The target was ribonuclease H from the Parcubacteria group, of an enzyme family that cleaves RNA in RNA–DNA hybrids. Its binding site combined aromatic and charged residues on helices with neighbouring loops.

Target sequence: MSITIFTDGSSKGNPGPGGWGAIVAYTDKVVELGGREEHTTNNRMELSAAIYAIESLKQSEVATIYSDSTYVVKGITEWIHGWHRNNWKTAGKKPVENKDLWLRLFDAIQNKDLKWKVIPGHAGIHANERCDEIATSFADNLLPVLYDGSRAGYTTKLEVNG

Starting 88-residue minibinder: MSELSRRIIEEAKARYAASGGDTNAYLFKLEEELQALMEGQEPNEELDRLASEFEMVAYQALPEGGSSPEEDAEFDRLEAEMLALLAQ

All structures and effects on binding described here came from prediction, not from laboratory tests.

Initially, binder helix 2 lay against target Thr70, Tyr71 and Lys74, helix 3 covered target Trp79 and Trp83, and helix 4 reached target Ala91. Each round applied swaps to the working design, the best binder so far.

In round 1, Asn24Thr/Tyr59Lys was predicted to leave the working design much the better binder. Binder Asn24 had hydrogen-bonded to the backbone of target Asp68 and Thr70, while binder Tyr59 had rested on target Tyr71 and Trp79 and bonded to Asn43 and Glu97. The variant could not be placed reliably, perhaps because both anchors were disturbed.

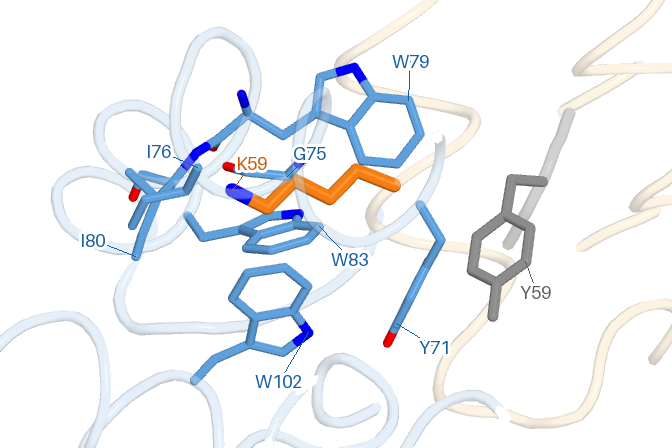
Tyr59Lys overlaid on the earlier pose near target Tyr71 and Trp79, with the old side chain gray, the new orange and target residues blue. These views use one predicted model apiece and draw its polar contacts as dashes; the discussion ignores those that don't recur across predictions.

In round 2, Glu55Met probably bound better than the working design, according to the prediction, and was kept. On helix 3, the glutamate had formed a salt bridge with target Lys74 but sat close to target Glu78. Methionine packed against that lysine, presumably relieving the repulsion between acids. Binder Glu64 also gained a salt bridge to target Lys94, and binder Glu71 met target Ala91 and Gly92.

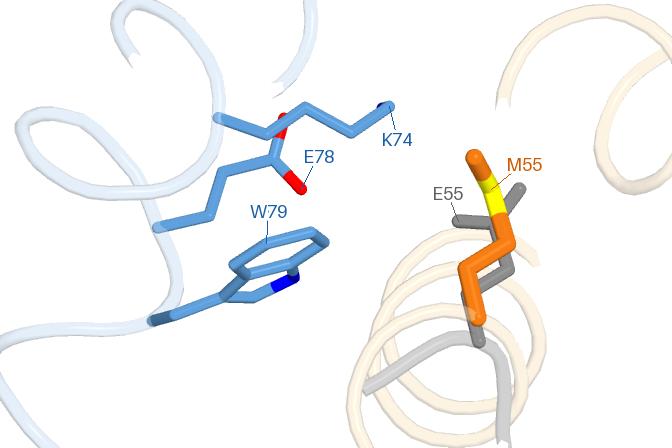
Glu55Met beside target Lys74, Glu78 and Trp79.

In round 3, Ser52Asp/Met56Val was expected to leave the binder less able to bind. Binder Ser52 had hydrogen-bonded to target Glu78 and Trp79; aspartate, possibly repelled by that glutamate, held no stable contact. The pose changed, and binder position 56 left target Trp79 and Trp83 for Ala123.

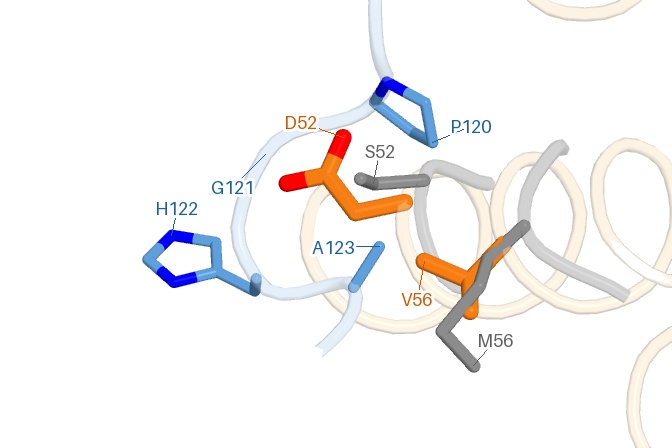
Ser52Asp/Met56Val near target His122 and Ala123, with the old binder overlaid on the new pose.

In round 4, Glu31Val/Ser52Lys/Glu64Asn yielded a binder modelled to grip far less firmly, with no dependable pose. The swaps removed the acids paired with target Lys74 and Lys94, along with the serine bonded to target Glu78 and Trp79. Any of these losses could have mattered.

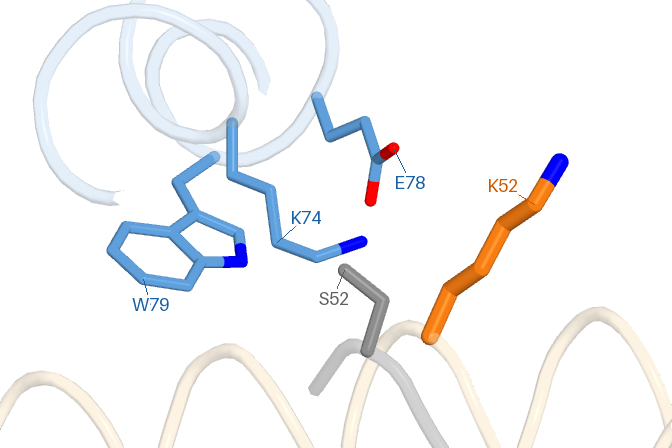
Ser52Lys overlaid on the earlier pose near target Lys74, Glu78 and Trp79.

In round 5, Thr23His/Leu27Trp was predicted to weaken binding greatly. On binder helix 2, Thr23 had grazed target Asn43, and binder Leu27 had nestled against target Thr70, Tyr71 and Trp79. The larger rings may have crowded this surface, although no trustworthy complex emerged to show it.

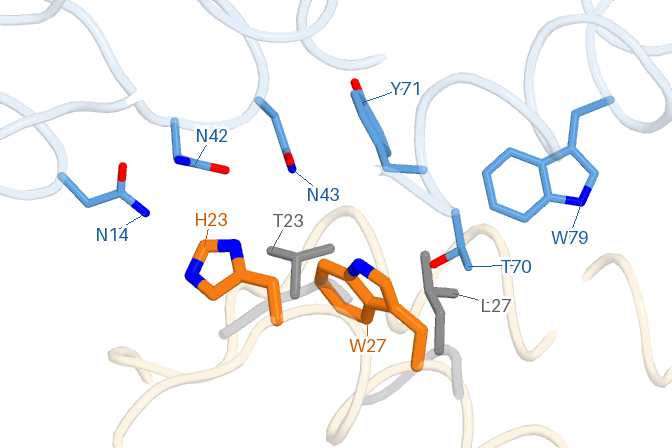
Thr23His/Leu27Trp near target Asn43, Thr70, Tyr71 and Trp79.

In round 6, Ile9Val/Met56Glu was computed to outperform the working design as a binder, and both swaps were carried forward. Binder Glu56 preserved the packing on target Trp79 and Trp83 and added a hydrogen bond to the latter, whose ring NH can donate to a carboxylate. Binder Thr23 gained a hydrogen bond to target Asn43, and binder Val57 met target Ala91. Position 9, on binder helix 1, made no lasting contact either way, so Glu56 was the likelier contributor, though it was not tested alone.

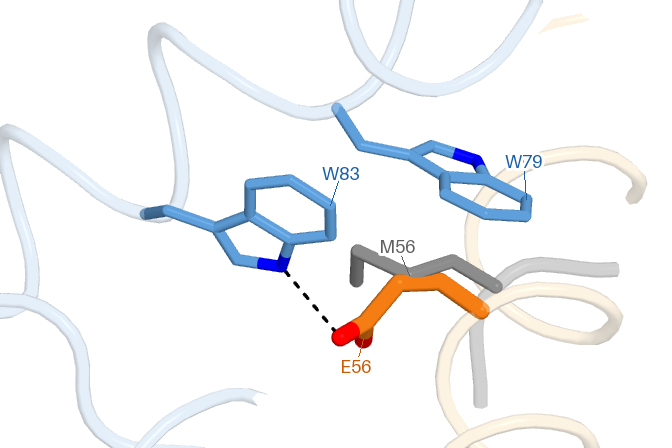
Met56Glu against target Trp79 and Trp83.

In round 7, Asn24Glu/Tyr59Asp/Gln60Arg was predicted to bind far worse than the working design, and its placement was uncertain. The swaps lengthened a side chain bonded to the target backbone, removed the ring on target Tyr71, and replaced a glutamine that touched target Thr90 and Val96 and bonded to the Glu97 backbone. Their effects could not be separated.

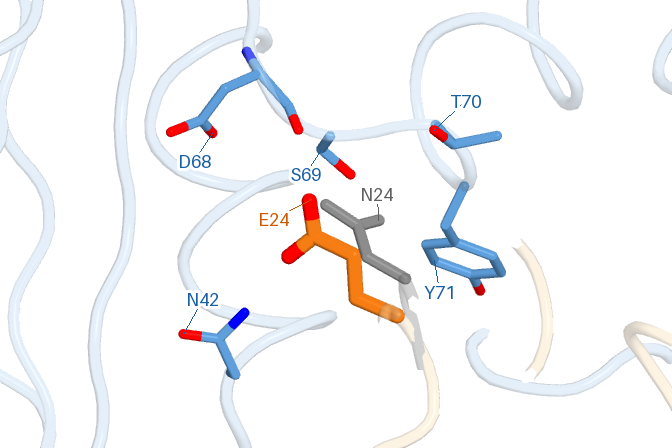
Asn24Glu overlaid on the earlier pose near target Asp68, Ser69 and Thr70.

In round 8, Leu27Lys/Phe28Ile/Glu70Gln was expected to leave the binder much less able to bind. Binder Leu27 had lain on target Thr70 and Tyr71, binder Phe28 had brushed that threonine, and binder Glu70 had touched target Lys93. No reliable pose resulted; burying a charge in place of leucine was one plausible cause.

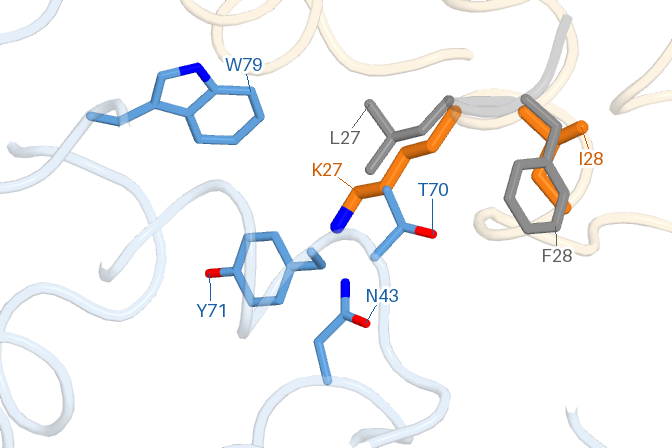
Leu27Lys/Phe28Ile overlaid on the earlier pose near target Thr70, Tyr71 and Trp79.

In round 9, Tyr16Ala/Glu31Lys/Glu56Leu yielded a far weaker computed grip and no credible docking. Binder Tyr16 had only skimmed target Asn14. The other swaps seemed costlier, turning the partner of target Lys74 into a like charge and removing the group that hydrogen-bonded to target Trp83.

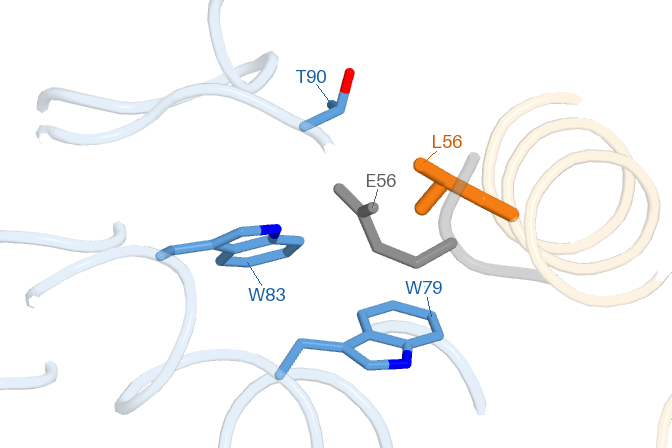
Glu56Leu near target Trp79, Trp83 and Thr90.

In round 10, Glu56Trp/Glu71Tyr was predicted to weaken binding sharply. The new tryptophan contacted target Trp79, Trp83 and Val96 but lacked the glutamate's hydrogen bond, while the tyrosine kept target Ala91 and lost Gly92. Binder Asn24 also rearranged its hydrogen bonds. Added bulk apparently did not compensate for what the acids had supplied.

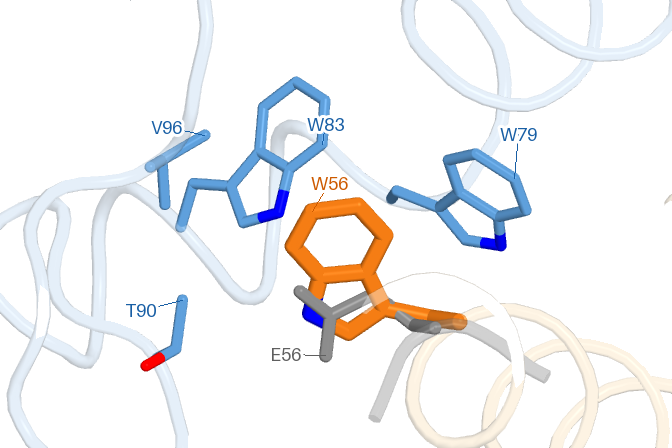
Glu56Trp among target Trp79, Trp83 and Val96.

In round 11, Phe28Asp was modelled to leave the working design by far the better binder. The phenylalanine's slight contact with target Thr70 vanished, as did the packing of binder Thr23 on target Asn43 and the salt bridge to target Lys94. These changes hardly explained so large an effect; the ring may have supported the binder's own fold.

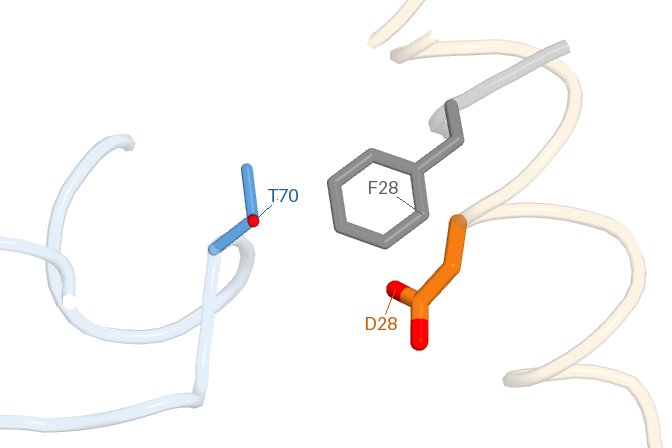
Phe28Asp near target Thr70.

In round 12, Glu56Arg/Tyr59Ala was expected to bind much worse than the working design, and no convincing complex formed. Arginine could not accept a hydrogen bond from target Trp83, and alanine lacked the ring that had covered target Tyr71 and Glu97, so binder helix 3 probably lost support at both places.

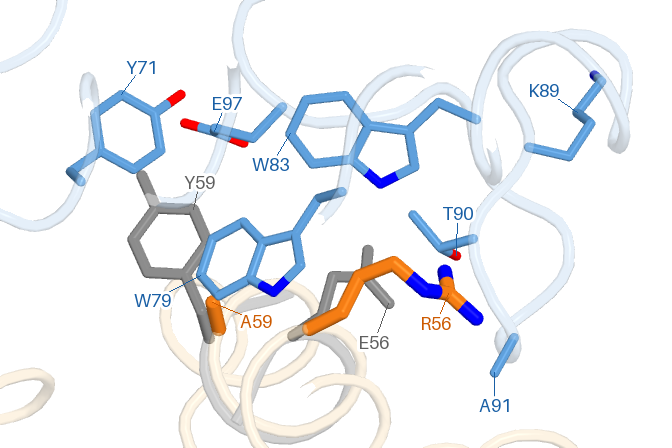
Glu56Arg/Tyr59Ala overlaid on the earlier pose near target Tyr71, Trp79, Trp83 and Glu97.

In round 13, Glu70Leu/Glu74Lys was predicted to leave the binder far less able to bind, with no well-defined pose. These helix 4 glutamates had contacted target Lys93 and Ala91, respectively. Losing negative charge and adding a lysine may have suited that lysine-rich target loop poorly.

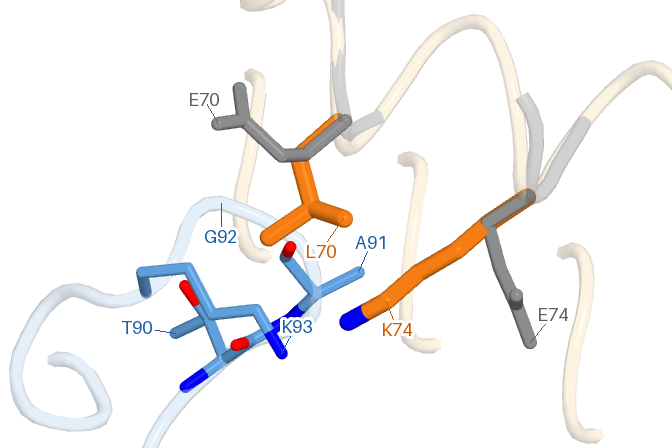
Glu70Leu/Glu74Lys overlaid on the earlier pose near target Ala91 and Lys93.

In round 14, Asn24Asp/Tyr59Phe/Pro63Met yielded a binder computed to grip more firmly, which became the working design. Binder Asp24 packed against target Ser69 and Thr70 and bonded to the backbone of Thr70 and Tyr71, plausibly because a carboxylate suits the free NH groups at a helix start. Binder Phe59 stayed on target Tyr71 and Glu97 without the bond to Asn43, and binder Met63 packed against target Glu97, which proline had scarcely reached. Some contacts lapsed, including the salt bridge to target Lys94. No single swap could be credited.

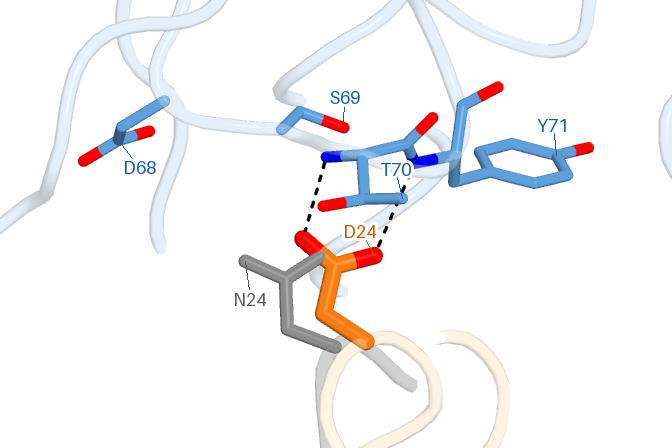
Asn24Asp beside target Asp68, Ser69, Thr70 and Tyr71.

In round 15, Ser68Asp was predicted to leave binding about unchanged and was not kept. This binder loop residue had lightly touched target Gly92. The aspartate formed a salt bridge with target Lys94, as did binder Glu64, but such pairs may have gained little over contact with water.

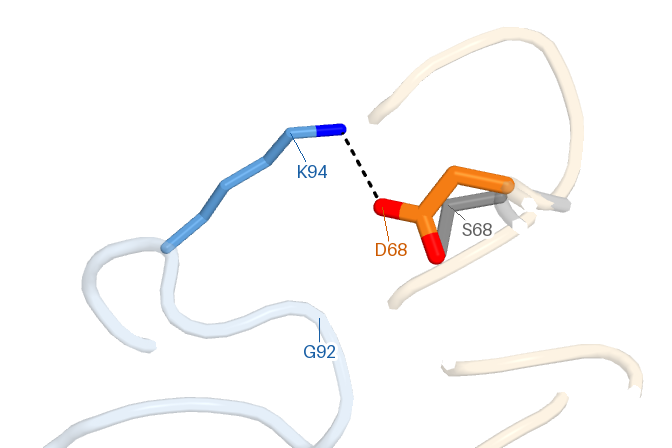
Ser68Asp near target Gly92 and Lys94.

In round 16, Thr23His was modelled to leave the working design much the stronger binder. Histidine retained a hydrogen bond to target Asn43, but binder Phe59 lost its packing on target Glu97. The contacts explained little, although the larger side chain may have nudged the interface out of alignment.

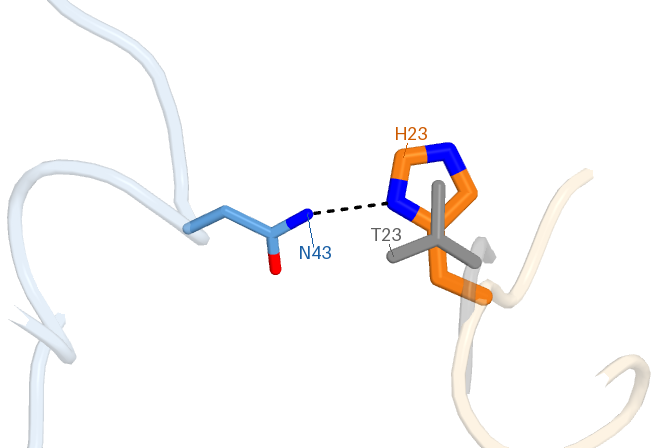
Thr23His beside target Asn43.

The best design came from round 14, carried Ile9Val/Asn24Asp/Glu55Met/Met56Glu/Tyr59Phe/Pro63Met, and was predicted to bind far better than the start, with a confidently modelled interface.

Final sequence: MSELSRRIVEEAKARYAASGGDTDAYLFKLEEELQALMEGQEPNEELDRLASEFMEVAFQALMEGGSSPEEDAEFDRLEAEMLALLAQ

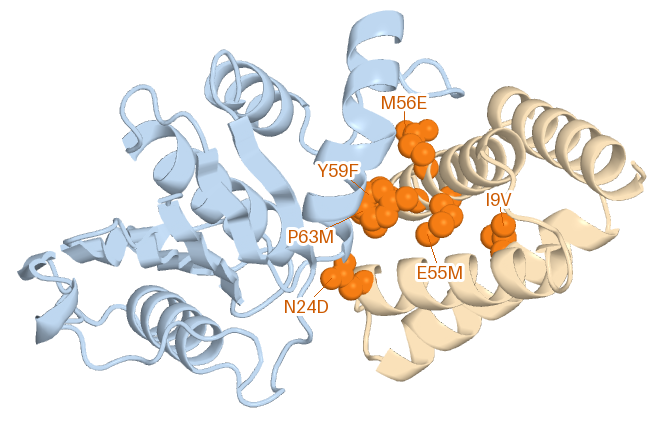
The final complex, with the target pale blue, the binder pale orange and side chains differing from the start as orange spheres.

On binder helix 2, the predictions favored a small polar Thr23 at target Asn43, Asp24 at the backbone of target Thr70 and Tyr71, an aliphatic Leu27 on target Tyr71 and Trp79, and an acidic Glu31 opposite target Lys74. On helix 3, they favored a small Ser52 bonding to target Glu78 and Trp79, an uncharged Met55 on target Lys74, and Glu56 accepting a hydrogen bond from target Trp83. The binder's aromatic Phe59, polar Gln60 and hydrophobic Met63 gathered around target Glu97, and its helix 4 glutamates faced the target's lysine-rich loop.

Single swaps argued against histidine at binder position 23 and aspartate at 28, and showed no predicted benefit from an acid at 68. Combined swaps argued, less conclusively, against bulk or charge at 27 and 52, losing the acid at 31 or the ring at 59, replacing Glu56 with hydrophobic or basic residues, and stripping acids from helix 4.